# Side-chain substitutions in a minibinder against ArcB

The site on ArcB, an aerobic respiration control sensor protein from Rhodobacterales, posed a mixed chemical problem: aromatic and aliphatic side chains lay among acids and arginines, so a binder had to cover nonpolar surface while accommodating both charges. All structures and binding effects described here came from in silico prediction, not from measurement.

Target: MNRSLKLLYVEDDQFDAAMLVRSFERYAKDMNCHIQIAETVSEAIAQISQTAFDAVLLDWNLTDGSGPDVASHMRATNISAPIIFLSGAWVGSQLAEAENYETIGCLNKVYDRNQIEGIYNLVLRHVA

Starting binder: SASLKLTHKGEIHTVTASPKKIRKLQILINSLMEIDEDDEEEAVGMAEEGLEALNLDMSLNAKDIVEVAWEIRKQQ

In silico complex, binder last:
């Protein structure tokens, strides 16, 4: 019996979404991961209410709000799935705010093997 | 605005766009450099999706960008 991991990626930028999905397909194809995309806070909240994700990857800035808006909703509704924040550039106030949501990582948006495998291993460690 | 000069089949192509789009084009090229030449279909697919999202004003298509990336890799 093989377990598949279901990951939600909340990202409104089409390029970043395509790059992450393609990079997971290349570097994590043997890891049985399935990526679903939400482009807005509202869509993310709707998907989280319908599906038990093994982890949620959050872009910080979104069209109708922010990654923290999704994270706050998850914790307020007792959804304990691990959270990883992704950003193109981090500032100290964002990193401090991210700590409020029991996040397991704050990562830059790079799409190399090390980061994709790192994301997978962080998630796997927490769901095991 | 910003620009990036790409060499394809010995000719220089200058791409001009916002600094954000130019940084993402560079990210795409760097990612394509990591794809094995035996996986051309995957590389072209990534380039197609990346270029569609960027919507750049340039003459190079997805396969051309893969060739650009792999030529850069040969020089490393």
């Amino acid at each position: 019996m093989n377990r598949s991991l279901k990951l939600l990626y909340v990202e409104d930028d089409q390029f970043d979404a395509a790059m992450l999905v393609r990079s997971f397909e290349r570097y994590a194809k043997d890891m049985n991961c399935h990526i679903q995309i939400a482009e807005t806070v509202s869509e993310a909240i709707a998907q989280i209410s319908q599906t038990a994700f093994d982890a949620v990857l959050l872009d910080w800035n979104l069209t109708d709000g922010s990654g923290p808006d999704v994270a706050s909703h998850m914790r307020a509704t007792n959804i304990s799935a691990p959270i990883i924040f992704l950003s193109g550039a981090w500032v100290g106030s964002q990193l401090a705010e991210a700590e409020n949501y029991e996040t397991i990582g704050c990562l830059n948006k790079v799409y190399d093997r090390n980061q994709i495998e790192g994301i997978y291993n962080l998630v796997l460690r927490h769901v095991a | 605005s910003a620009s990036l000069k790409l060499t394809h089949k010995g000719e220089i192509h200058t791409v001009t766009a916002s600094p954000k789009k130019i940084r993402k084009l560079q990210i795409l090229i760097n990612s394509l450099m990591e794809i094995d030449e035996d996986d051309e279909e995957e590389a072209v697919g990534m380039a197609e999706e990346g270029l569609e999202a960027l919507n750049l004003d340039m003459s190079l298509n997805a396969k051309d960008i893969v060739e650009v990336a792999w030529e850069i890799r040969k020089q490393q």

The 76-residue minibinder met the target mainly through helix 1, helix 2 and the loop between them. Each variant was compared with the template, the best design up to that point.

## E34L and M46I

E34L with M46I gave a large predicted loss. In the template, Glu34 of helix 1 hydrogen-bonded to target Tyr27, and Met46 of helix 2 lay against target Met19 and Arg22. Leucine could not make that bond, and branched isoleucine had less reach, but the variant could not be placed reliably enough to separate these effects.

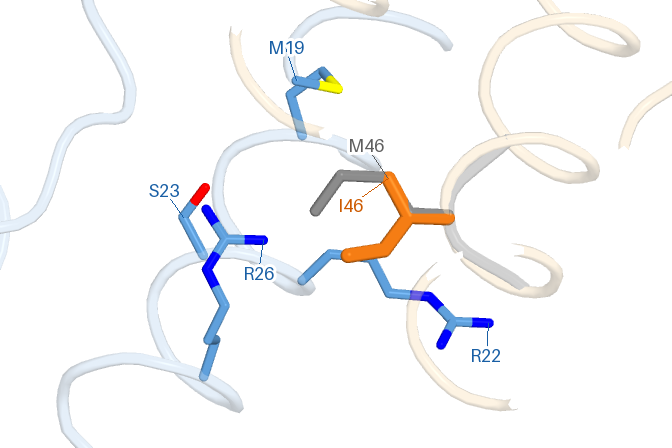
M46I, overlaid on the earlier pose near target Met19, Arg22, Ser23 and Arg26, with the old side chain gray, the new one orange and target residues blue. Each close-up shows one of several predicted models, with close polar atoms joined by dashes; the text goes by what most predictions agree on, which may be fewer bonds.

## E34R and E42M

Combining E34R and E42M was predicted to destabilize the complex severely. No dependable binding mode emerged. The pair removed acids that had met target Tyr27 and Arg26, respectively, and the more positive surface may have suited the target's arginines poorly.

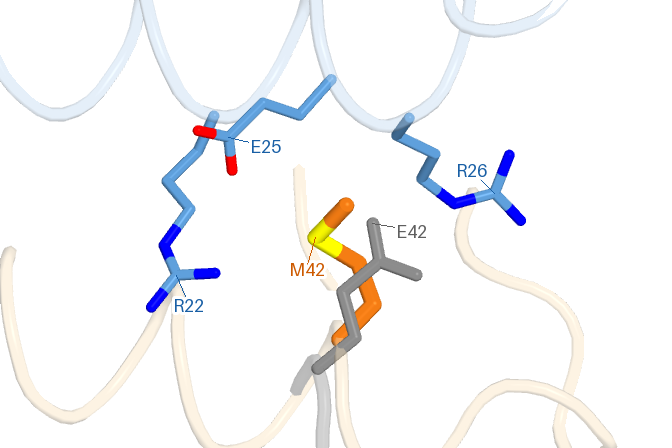
E42M beside target Arg22, Glu25 and Arg26.

## K20E and D39E

The K20E/D39E variant outperformed the template in silico. Loop residue Asp39 had made no lasting contact, whereas the longer Glu39 formed a salt bridge with target Arg26. Backbone hydrogen bonds also appeared between binder Glu34 and target Arg26, and binder Gly45 and target Arg22. Lys20 had only grazed target Asp13 and Glu20 engaged nothing, so the new bridge was the likelier cause. Both substitutions were carried forward.

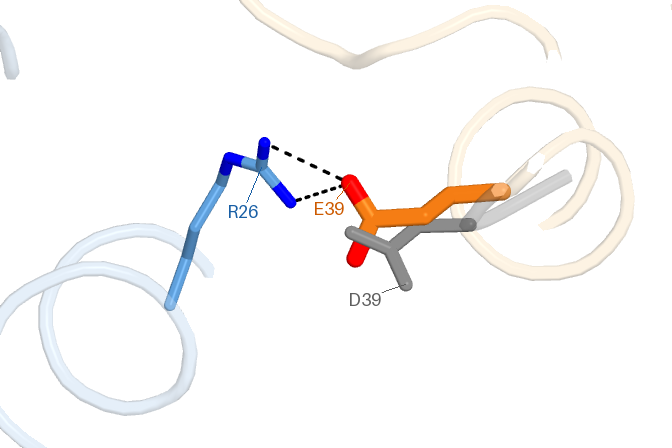
D39E beside target Arg26.

## K24Y and I35Y

A large predicted loss followed K24Y and I35Y, leaving the binding mode unresolved. Lys24 in helix 1 had paired with target Asp13 and Asp16 while lying against Phe15; tyrosine could not supply its charge. Loop residue Ile35 had rested on target Arg26, where a ring may also have fitted poorly.

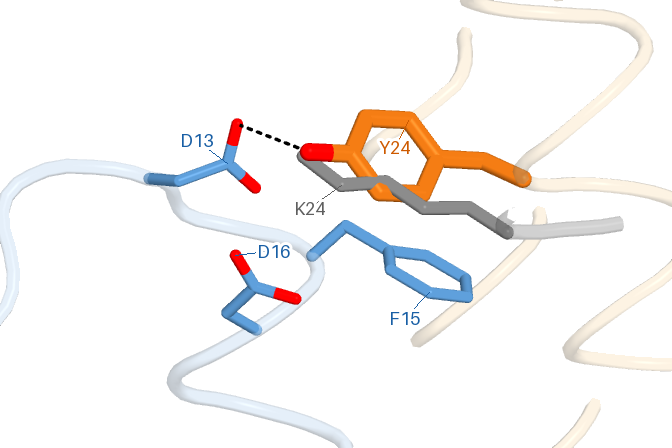
K24Y beside target Asp13, Phe15 and Asp16.

## E34L and L54D

E34L paired with L54D underperformed badly in silico, with no trustworthy placement. Besides removing the Glu34 side-chain bond to target Tyr27, it put a carboxylate where Leu54 of helix 2 had covered target Phe15, probably a costly place to bury charge.

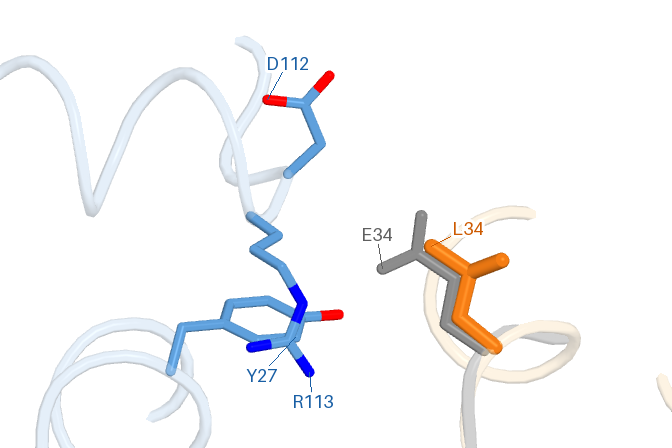
E34L, overlaid on the earlier pose near target Tyr27, Asp112 and Arg113.

## I35M and E39D

I35M and E39D produced a large predicted loss. Met35 still touched target Arg26, and Asp39 still formed a salt bridge to it. However, binder Glu34 and Gly45 lost their hydrogen bonds to the target, suggesting that the reshaped loop held its neighbors less favorably.

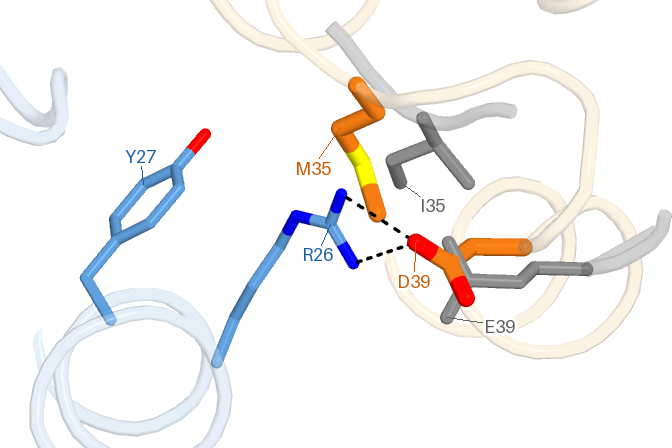
I35M and E39D beside target Arg26 and Tyr27.

## E34G and D36N

With E34G and D36N, the complex was predicted to be less stable. Gly34 lost the hydrogen bonds to target Arg26 and Tyr27, and binder Gly45 lost its bond to target Arg22. Loop position 36 only skimmed target Arg26 before and after, making glycine the likelier liability.

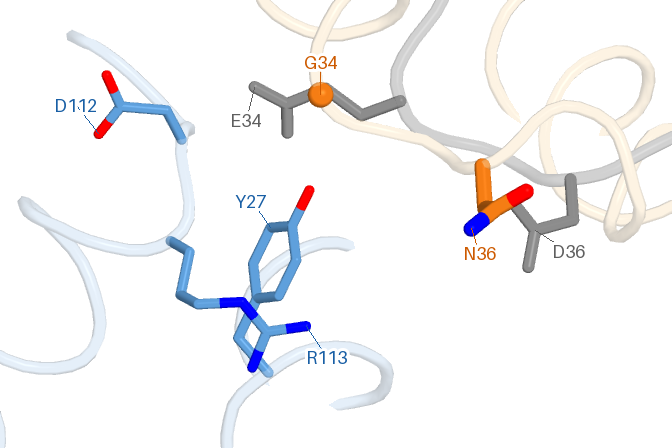
E34G and D36N, shown with target Tyr27, Asp112 and Arg113.

## S1M and M46W

S1M with M46W left predicted binding essentially unchanged, and neither was kept. Position 1 stayed clear of the target. Trp46 retained the contacts with target Met19 and Arg22 and added Ser23 and Arg26, but loss of the binder's Gly45 hydrogen bond may have offset the wider coverage.

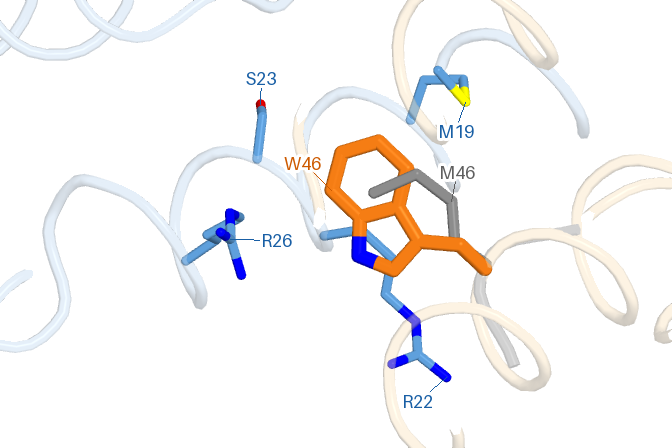
M46W beside target Met19, Arg22, Ser23 and Arg26.

## E34K and E49R

The charge reversals E34K and E49R brought a large predicted loss and no credible pose. Glu49 in helix 2 had touched target Ala18 and formed a salt bridge with Arg22, which arginine would be expected to repel. Lysine also displaced the acid bonded to target Tyr27.

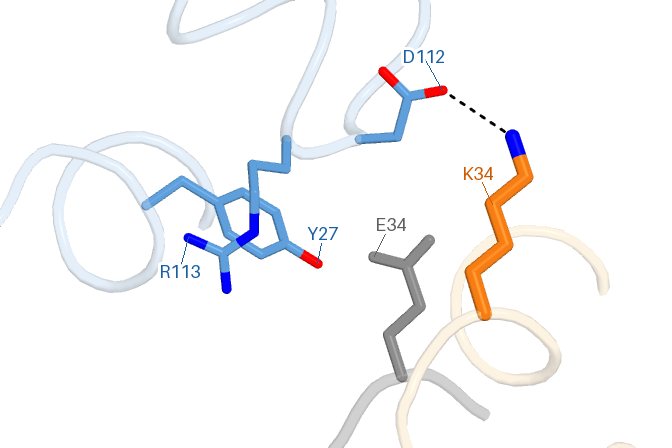
E34K beside target Tyr27, Asp112 and Arg113.

## E52L and A53S

E52L and A53S together underperformed in silico. On helix 2, Leu52 gave up a marginal contact with target Gln14. Ser53 met target Gln14 and Phe15 as alanine had, so the contacts explained little, although a hydroxyl may have suited the ring less well.

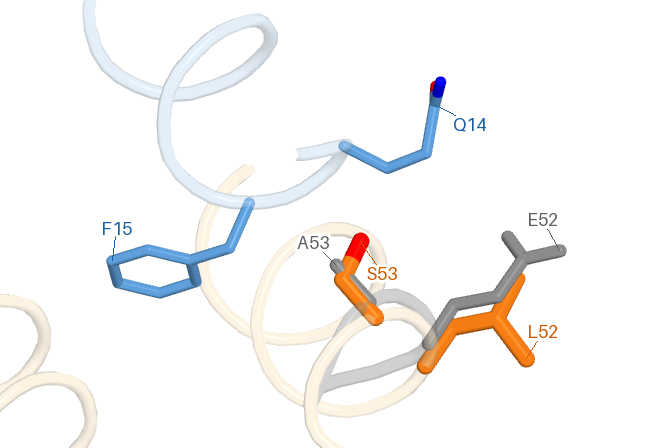
A53S and E52L beside target Gln14 and Phe15.

## E34K and E39Y

A predicted loss accompanied E34K with E39Y. Lys34 merely brushed target Tyr27 and Asp112, and Tyr39 leaned on target Arg26 without a salt bridge. The binder's Gly45 bond also disappeared. Because E34K allowed a defined pose here, E49R had probably contributed to the earlier, larger loss.

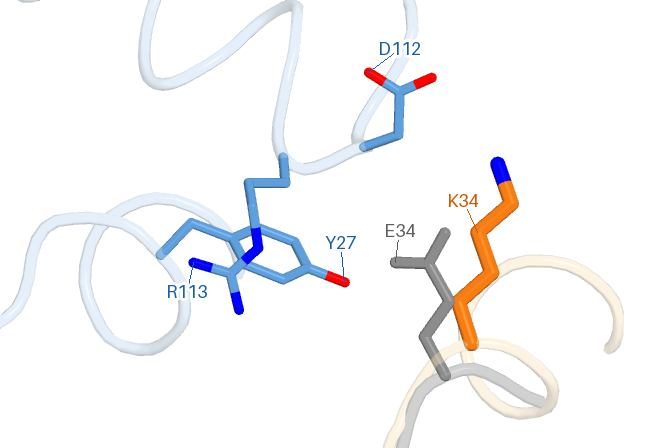
E34K, shown with target Tyr27, Asp112 and Arg113.

## A17S and S31L

A17S and S31L delivered a large predicted gain. Ser31 in helix 1 had scarcely reached target Met19, whereas Leu31 nestled against Met19, Tyr111 and Asp112. Binder Arg23 and Glu34 gained contacts with target Gly88 and Asp112, respectively, although Glu34 lost its backbone bond to target Arg26. Position 17, in strand 2, remained outside the interface, so leucine filling a largely nonpolar gap was the plausible, though not isolated, cause. This variant became the template.

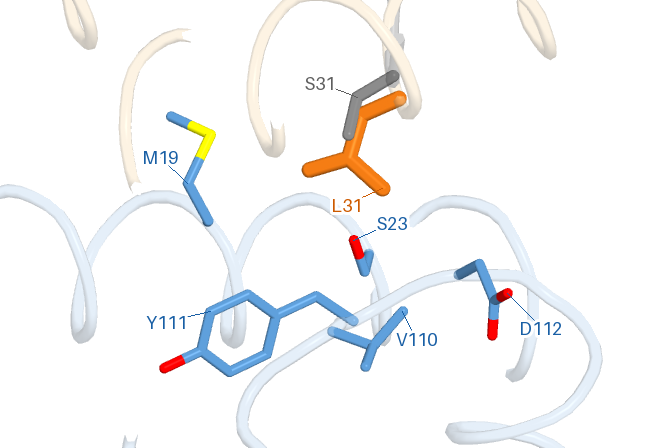
S31L beside target Met19, Ser23, Val110, Tyr111 and Asp112.

## M46Y and E49Y

M46Y with E49Y was predicted to destabilize the complex greatly. Tyr46 hydrogen-bonded to target Arg22 and Ser23 but left Met19, while Tyr49 lost the Arg22 salt bridge and the Ala18 contact. Binder Arg23 and Gly45 also disengaged. The new bonds apparently could not repay these losses.

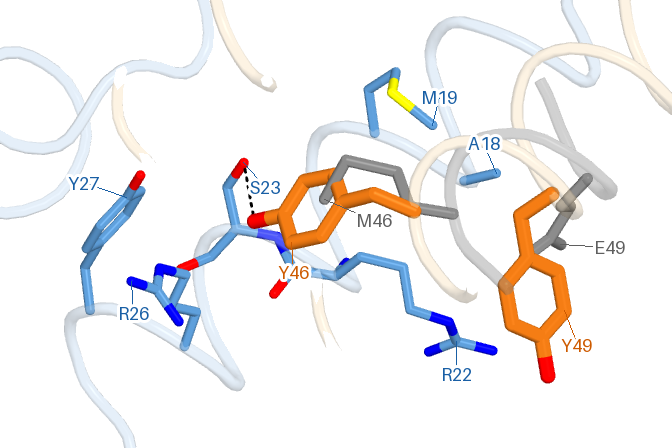
M46Y and E49Y beside target Ala18, Met19, Arg22, Ser23, Arg26 and Tyr27.

## D57E and M58I

D57E and M58I were about neutral in silico and were not retained. Neither loop position engaged the target before or after these conservative substitutions.

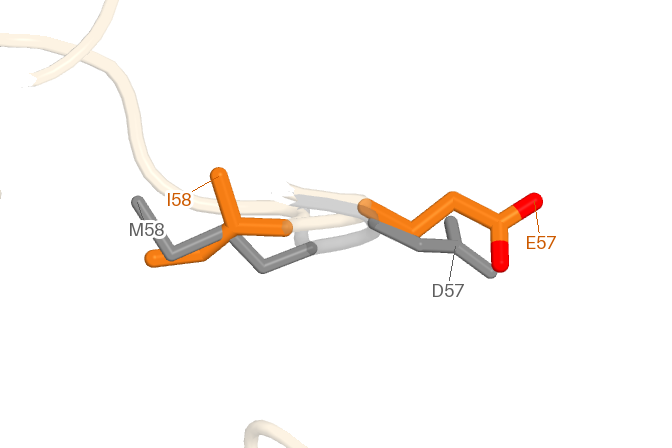
D57E and M58I, with no target residue near enough to draw.

## R23M and E39Q

The R23M/E39Q variant underperformed in silico. Met23 in helix 1 largely withdrew from target Gly88, and neutral Gln39 reduced the salt bridge with target Arg26 to a hydrogen bond. Binder Ile27 and Glu34 also lost contact with target Phe15 and Asp112, respectively. Either substitution could have been responsible.

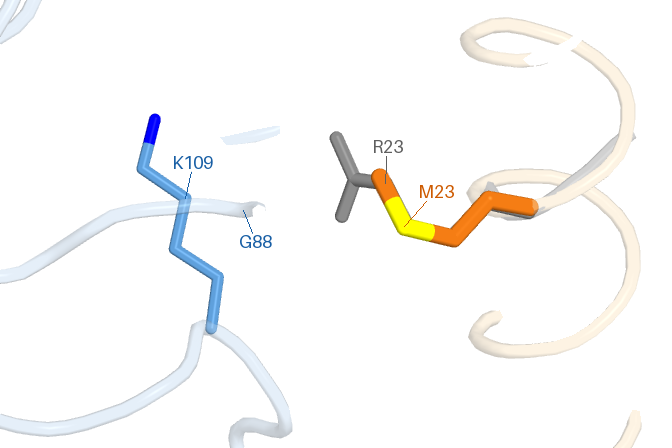
R23M beside target Gly88 and Lys109.

## I27F and L28R

I27F and L28R caused a large predicted loss, with no reliable pose. Ile27 and Leu28 of helix 1 had both lain against target Phe15. A bulkier ring and a charged guanidinium probably disrupted this close nonpolar fit.

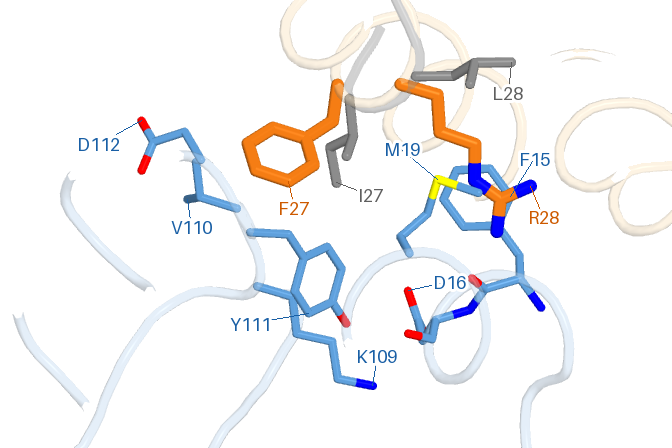
I27F and L28R, overlaid on the earlier pose near target Phe15, Asp16, Met19 and Lys109 through Asp112.

## R23S and M46F

R23S combined with M46F was predicted to destabilize the complex. Ser23 fell short of target Gly88. Phe46 kept target Met19 and Arg22 and added Ser23, but the binder's Gly45 hydrogen bond vanished, as with the other aromatic residues at position 46. Since tryptophan had been tolerated, the shortened side chain at position 23 may have mattered more.

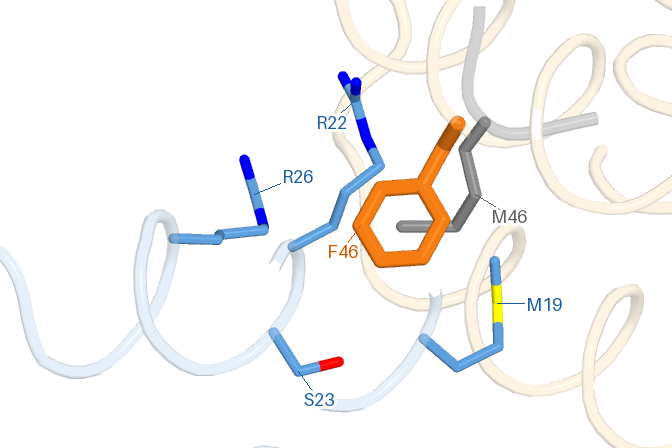
M46F beside target Met19, Arg22, Ser23 and Arg26.

## E39Q and M46Q

E39Q with M46Q registered a predicted loss. This time Gln39 made no lasting target contact. Gln46 stayed against target Met19 and Arg22 and hydrogen-bonded to Arg26, which apparently did not compensate for the missing salt bridge and the more polar side chain.

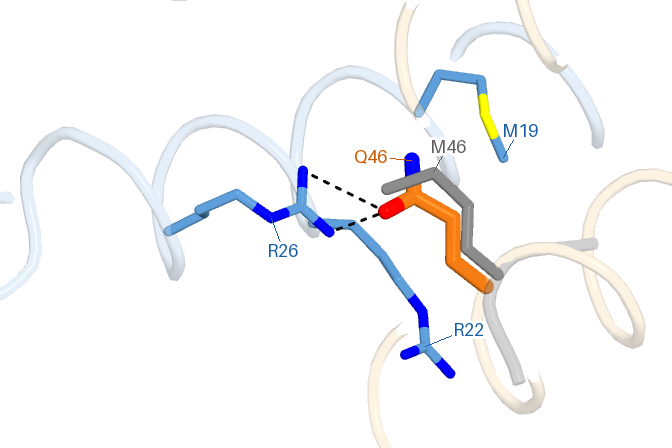
M46Q beside target Met19, Arg22 and Arg26.

## The best design and what the site favored

The best design carried A17S, K20E, S31L and D39E. It far outperformed the starting binder in silico, and its interface was modelled with confidence.

Final binder: SASLKLTHKGEIHTVTSSPEKIRKLQILINLLMEIDEDEEEEAVGMAEEGLEALNLDMSLNAKDIVEVAWEIRKQQ

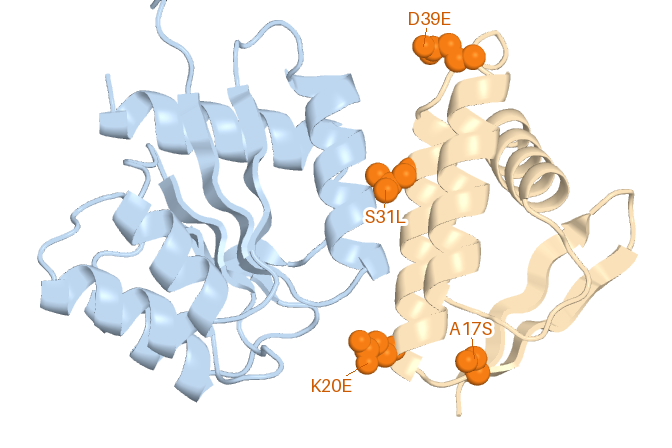
The final complex, with the target pale blue, the binder pale orange and side chains that differ from the start as orange spheres.

The predictions favored a nonpolar center: binder Ile27, Leu28, Ala53 and Leu54 around target Phe15, Leu31 against target Met19 and Tyr111, and Met46 over target Met19 and Arg22. Around it they favored matched charges, with binder Lys24 facing target Asp13 and Asp16, Glu39 reaching target Arg26 beside binder Ile35, and Glu42 and Glu49 pairing with target Arg22. Binder Arg23 lay against target Gly88, and Glu34 hydrogen-bonded to target Tyr27 and the Arg113 backbone. Every variant replacing Glu34 underperformed in silico, although its proximity to target Asp112, like that of binder Glu20 to target Asp13, left like charges close together.

The predictions disfavored placing charge against target Phe15, removing the acids facing the target's arginines, and replacing Lys24, while extra aromatic bulk brought no computed benefit. Because substitutions always came in pairs, these preferences for individual positions remained inferences.